# Residue replacements in a minibinder against a phosphatase-domain protein

The target is a tyrosine specific protein phosphatases domain-containing protein from unclassified Caudoviricetes.

Target sequence: MRRVKFYSRLAAQALTDESYIISIRCPEQDVKFVREHKAVLVLVFDDVEDYVDNRYQMFDYVHADKILTFIDKIPDGETLIVHCEAGVSRSAAVAKFLQGIGWEVKTDRFCNGKLDMANGRVYGMLRTVHYSRSKNEA

Starting binder sequence: ESLEEQFVRLKFESARLQREIREAREAGDTEALERLLDEYRRTKRQLAEVSAAYQEGQFAAFQ

The two are predicted to dock like this:
Amino acid sequence: MRRVKFYSRLAAQALTDESYIISIRCPEQDVKFVREHKAVLVLVFDDVEDYVDNRYQMFDYVHADKILTFIDKIPDGETLIVHCEAGVSRSAAVAKFLQGIGWEVKTDRFCNGKLDMANGRVYGMLRTVHYSRSKNEA
Amino acid sequence: ESLEEQFVRLKFESARLQREIREAREAGDTEALERLLDEYRRTKRQLAEVSAAYQEGQFAAFQ
Repeated sequence: MRRVKFYSRLAAQALTDESYIISIRCPEQDVKFVREHKAVLVLVFDDVEDYVDNRYQMFDYVHADKILTFIDKIPDGETLIVHCEAGVSRSAAVAKFLQGIGWEVKTDRFCNGKLDMANGRVYGMLRTVHYSRSKNEA
Repeated sequence: ESLEEQFVRLKFESARLQREIREAREAGDTEALERLLDEYRRTKRQLAEVSAAYQEGQFAAFQ
């Protein structure tokens, strides 16, 4: 079984276990990990659900496709770390999606497992793209 | 009001503002749209501040 934790930026940066990481950042944000990790997918988008104006980058299908491609590389038994700034909305949405497709959400001192504030656009679009890909593969 | 409660309230306000911005744009109400966009930016800044404070409190609790 593959497992997921979702962290704030600060918790992810301090992570000493060599990990697979999805790093969700704001534009021009500098994120520096204390060590080199197994693989890092960097995504840049804001915590928005609908169009506001051009200063805010929305999650779109390109981001979803990159996530789905990245997680296909993760071996069974591994744990994926997903982080954003707060570790509450964007990263939780990825974890919520993964839980819905059979991953185990794990908790620790930095991940309380709460999915109630998950970004609805991220969650919904991941499901849409995932099931589109699964249909095409069948 | 705890930091967690502030975060939840601000997330709820953010969602409301996104809806009102869509409605103002659809109505062509440019005065309301400008006001709502300014309010949205302030709400997002407050969310960032509350999130940063909460994270610092979490690390301080684990010496």

All structures and binding effects here are computed rather than measured, and may be mistaken.

## Mutant 1

The replacement p.Val8Phe has no appreciable effect on predicted binding. On the binder's first helix, valine and phenylalanine both rest against target Met117, so extra bulk appears to add little. The starting design remains the current lead.

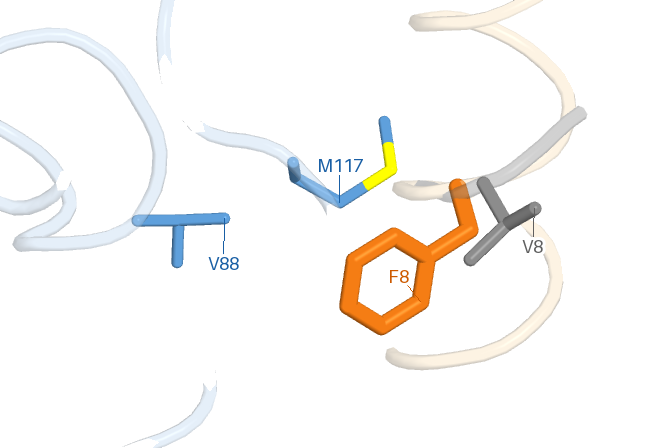
Binder p.Val8Phe, with the old side chain in gray, the new in orange, and target Val88 and Met117 in blue. These views use one predicted model apiece and draw its polar contacts as dashes; the description keeps to bonds found in a majority of the models.

## Mutant 2

Against the current lead, p.Glu4Met/p.Arg25Val is computed to be far worse. Binder Glu4 ordinarily pairs with target Lys114, while binder Arg25 lies against target Tyr51 and hydrogen-bonds to the Val52 backbone. Nonpolar side chains cannot supply those polar bonds, but the mutant has no reliable bound structure to show which loss matters.

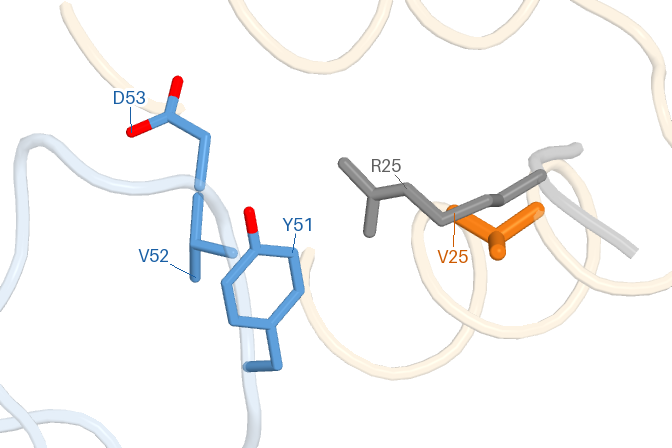
Binder p.Arg25Val with target Tyr51, Val52 and Asp53.

## Mutant 3

Compared with the current lead, p.Ser51Asp is predicted to reduce affinity sharply. Ser51, on the binder's second helix, only grazes target Ala86. The mutant cannot be placed with confidence; repulsion from nearby target Glu85 is one possible cause.

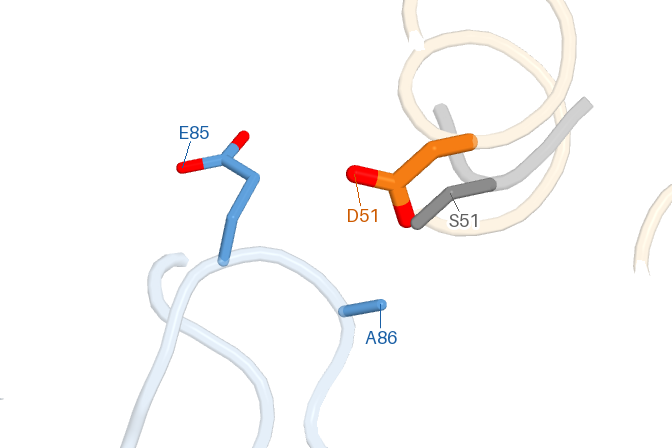
Binder p.Ser51Asp with target Glu85 and Ala86.

## Mutant 4

In modelled binding, p.Gln18Arg/p.Phe62Tyr greatly underperforms the current lead. Binder Gln18 hydrogen-bonds to the target backbone at Glu49 and Asp50, and binder Phe62 leans on target Arg109. Arginine may be too long to reproduce those bonds, although no dependable complex emerges and the replacements cannot be separated.

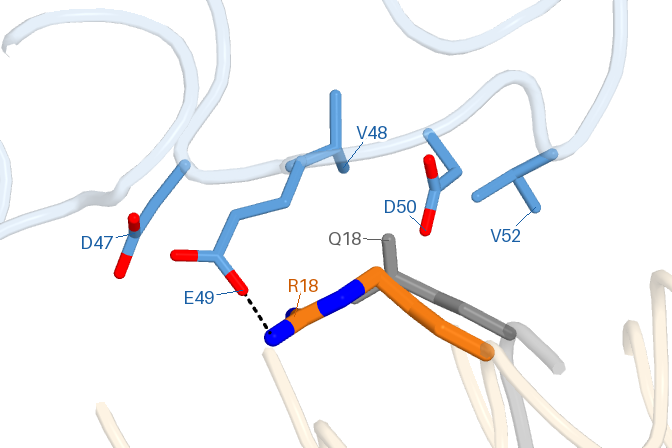
Binder p.Gln18Arg with target Asp47, Val48, Glu49, Asp50 and Val52.

## Mutant 5

The pair p.Val8Arg/p.Arg41Ala is likely an improvement in the computed comparison. Binder Arg8 keeps the contact with target Met117 and adds a salt bridge to Asp116 beside it. Binder Ala41 removes a positive charge close to target Arg55. Either electrostatic change could help, and both enter the current lead.

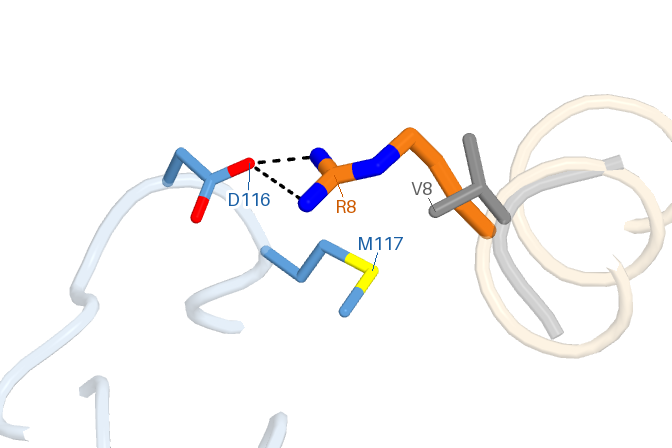
Binder p.Val8Arg with target Asp116 and Met117.

## Mutant 6

The combination p.Leu37Asn/p.Phe59Leu greatly weakens predicted binding. Binder Leu37 sits against target Val52, which asparagine scarcely reaches. Binder position 59 trades target Ala14 and Phe110 for Leu10, and some polar bonds to target Asp47 and Glu49 disappear. The second helix seems to loosen at two distant points.

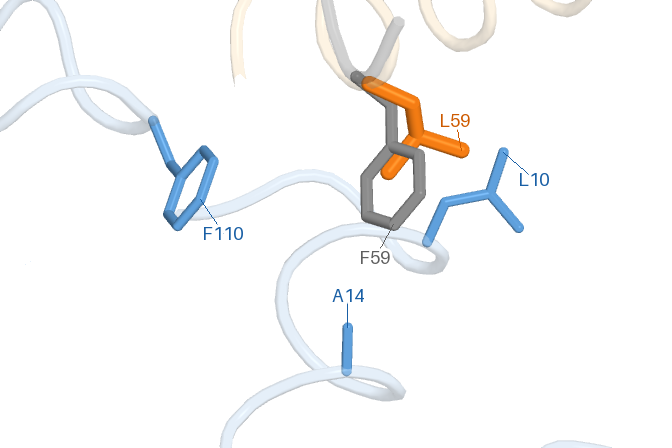
Binder p.Phe59Leu with target Leu10, Ala14 and Phe110.

## Mutant 7

Set against the current lead, p.Phe62Gln is computed to be roughly equivalent. Binder Gln62 still touches target Arg109, adding a backbone hydrogen bond to it and a contact with target Phe110. The aromatic ring appears dispensable, but the replacement is not retained.

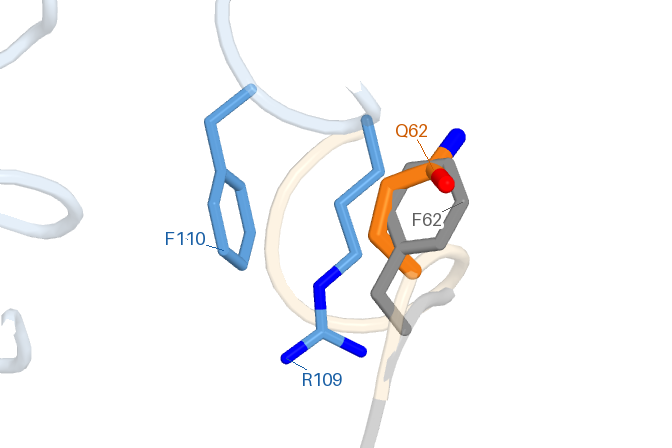
Binder p.Phe62Gln with target Arg109 and Phe110.

## Mutant 8

Relative to the current lead, p.Ser51Gly/p.Gln55Glu is predicted to reduce affinity. Binder Gln55 hydrogen-bonds to target Glu85 and the Leu10 backbone; glutamate bonds to target Ser8 instead. Replacing an amide donor with a negative charge near an acid may be costly, and glycine may destabilize the helix.

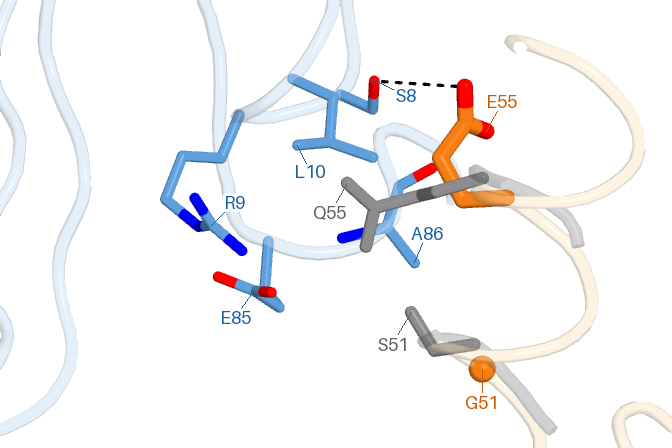
Binder p.Ser51Gly/p.Gln55Glu with target Ser8, Leu10, Glu85 and Ala86.

## Mutant 9

The p.Arg8Gln/p.Phe59Leu mutant underperforms the current lead in modelled binding. At binder position 8, the salt bridge to target Asp116 becomes a hydrogen bond. Binder Leu59 touches target Leu10 and Phe110 but misses Ala14. Either loss could contribute.

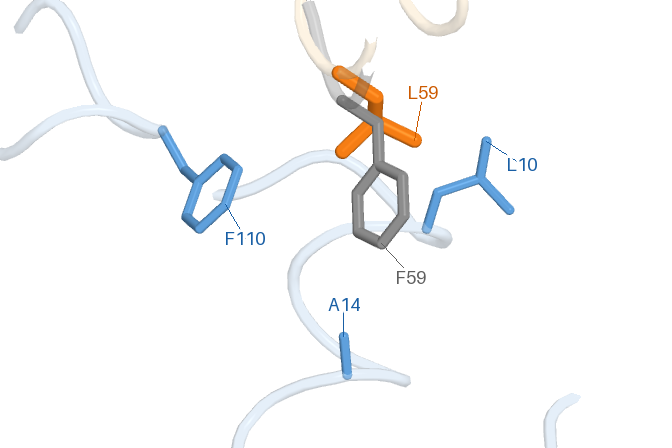
Binder p.Phe59Leu beside target Leu10, Ala14 and Phe110.

## Mutant 10

The pair p.Ile21Met/p.Arg25Tyr is expected to be a major setback. Binder Ile21 only brushes target Val52, whose backbone accepts a hydrogen bond from binder Arg25. Tyrosine may fail to reproduce that bond, or methionine may crowd the loop; without a trustworthy bound structure, both remain conjecture.

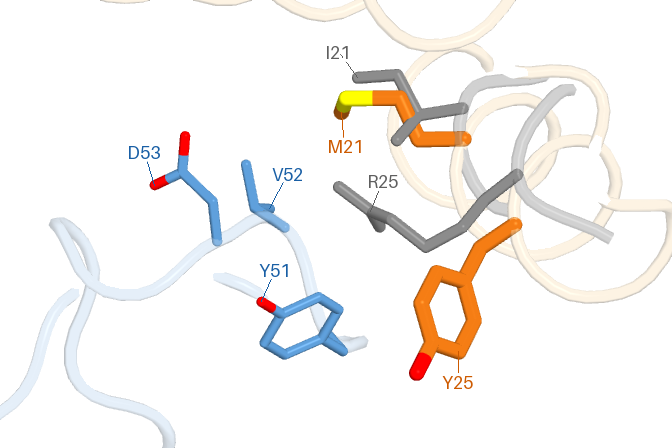
Binder p.Ile21Met/p.Arg25Tyr with target Tyr51, Val52 and Asp53.

## Mutant 11

The combination p.Ala15Leu/p.Phe62Ala improves predicted binding. Binder Leu15 reaches target Glu49, where alanine has no lasting contact, although that glutamate's side chain loses its bonds to binder Lys11 and Gln18. Binder Ala62 fits against target Arg109 and Phe110, with a backbone hydrogen bond to the former. New packing may outweigh the polar losses, but neither replacement is tested alone. Both join the current lead.

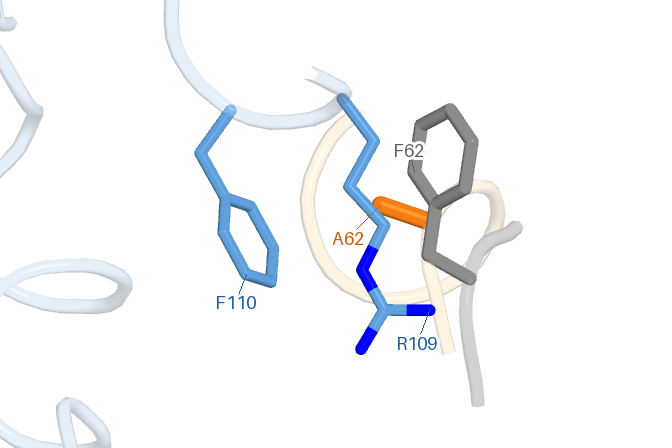
Binder p.Phe62Ala with target Arg109 and Phe110.

## Mutant 12

With the current lead as reference, p.Lys11His is computed to be better. Binder His11 stays against target Met117 but gives up lysine's salt bridge to target Asp47 and hydrogen bond to target Ser89. The binder's Glu4 also loses its salt bridge. These contacts do not explain the gain, though a mostly neutral histidine may cost less to bury. The replacement is carried forward.

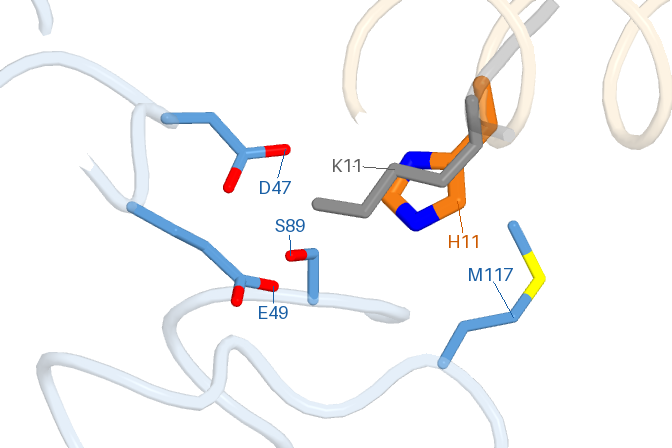
Binder p.Lys11His with target Asp47, Glu49, Ser89 and Met117.

## Mutant 13

Compared with the current lead, p.Gln18Phe/p.Leu37Phe is predicted to lower affinity. Binder Phe18 covers target Glu49, Asp50 and Val52 but cannot make glutamine's hydrogen bonds to the loop backbone, and binder Arg22 loses its salt bridge to target Asp50. Binder Phe37 preserves leucine's contacts, making position 18 the likelier, though unproven, cause.

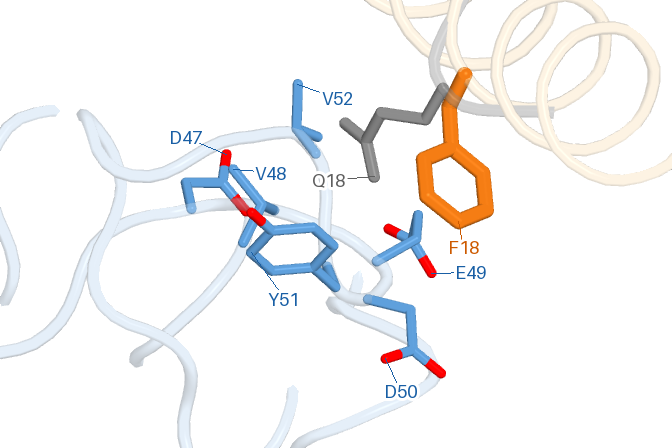
Binder p.Gln18Phe with the target loop from Asp47 to Val52.

## Mutant 14

Modelled binding of p.Glu31Val/p.Phe59Leu falls short of the current lead's. Binder position 31 makes no persistent target contact with either side chain. Binder Phe59 now spans target Leu10, Ala11, Ala14 and Phe110, whereas leucine keeps only Phe110, suggesting that lost nonpolar coverage is responsible.

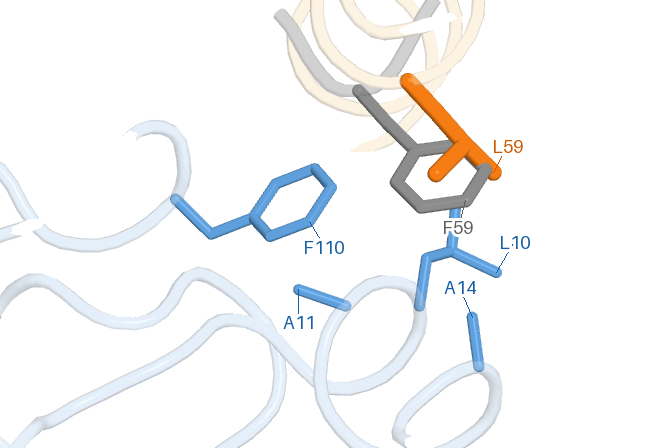
Binder p.Phe59Leu with target Leu10, Ala11, Ala14 and Phe110.

## Mutant 15

On its own, p.Phe59Leu is a likely setback for predicted binding. Leucine retains target Leu10 and Phe110 but loses Ala11 and Ala14. This isolates the cost of the replacement and suggests that the patch needs the breadth of a ring as well as hydrophobicity.

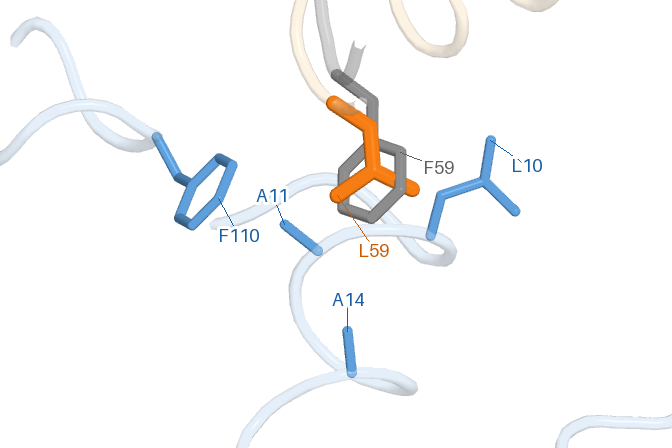
Binder p.Phe59Leu beside target Leu10, Ala11, Ala14 and Phe110.

## Mutant 16

The replacement p.Leu37Ala leaves predicted binding essentially unchanged. Packing against target Val52 and Asp53 disappears, while the binder backbone gains a hydrogen bond to target Arg55, and binder Arg25 gains one to the backbone of target Tyr51. Leucine's packing seems either minor or compensated. The current lead keeps Leu37.

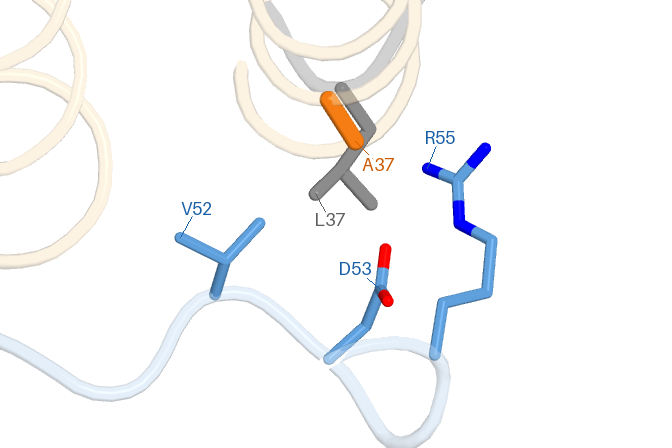
Binder p.Leu37Ala with target Val52, Asp53 and Arg55.

## Mutant 17

Against the current lead, p.Arg8Asp/p.Arg25Ala is computed to be far worse. Binder Asp8 would confront target Asp116 with a like charge in place of a salt bridge, and binder Ala25 is probably too short to reach target Tyr51 and Val52. No reliable complex is available to distinguish these explanations.

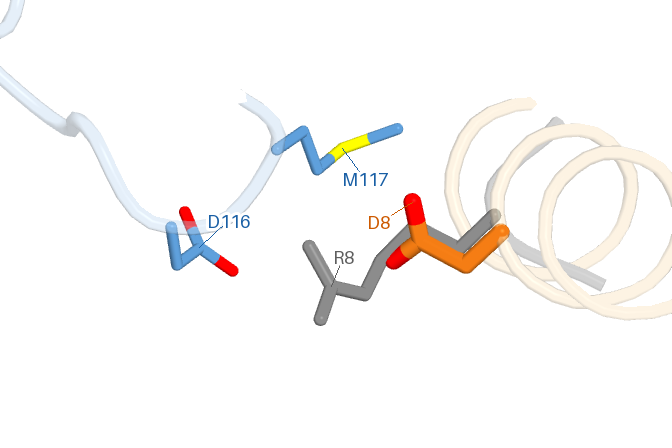
Binder p.Arg8Asp, overlaid on the earlier design's pose, with target Asp116 and Met117.

## The final design and the target's preferences

The best design is mutant 12, carrying p.Val8Arg/p.Lys11His/p.Ala15Leu/p.Arg41Ala/p.Phe62Ala. It is predicted to be far better than the start, with a confidently modelled interface.

Final binder sequence: ESLEEQFRRLHFESLRLQREIREAREAGDTEALERLLDEYARTKRQLAEVSAAYQEGQFAAAQ

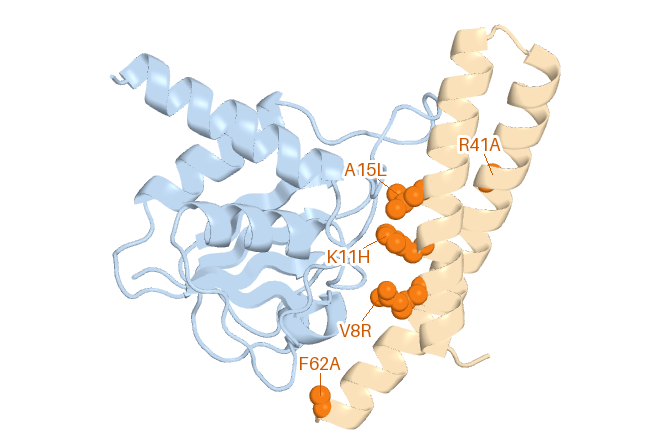
The final complex, with the target pale blue, the binder pale orange, and side chains that differ from the start as orange spheres.

On the binder's first helix, the predictions favor Phe7, His11 and Phe12 around target Met117, with binder Arg8 pairing with target Asp116. The target's acidic loop is met by packing from binder Leu15, positive charge from Arg22, and hydrogen bonds to its backbone from Gln18 and Arg25.

On the second helix, they favor a broad aromatic side chain at binder position 59, a neutral amide at 55, and small residues at 41 and 62. Binder Tyr40 and Lys44 also engage the loop but are never varied, and position 37 tolerates alanine.

The predictions argue against leucine at binder position 59, aspartate at 51 and a return to lysine at 11. They also discourage acids at 8 or 55, bulky replacements for Gln18, and removal of Arg25, although these warnings, like the preferences at 8, 15, 41, 55 and 62, rest on paired replacements.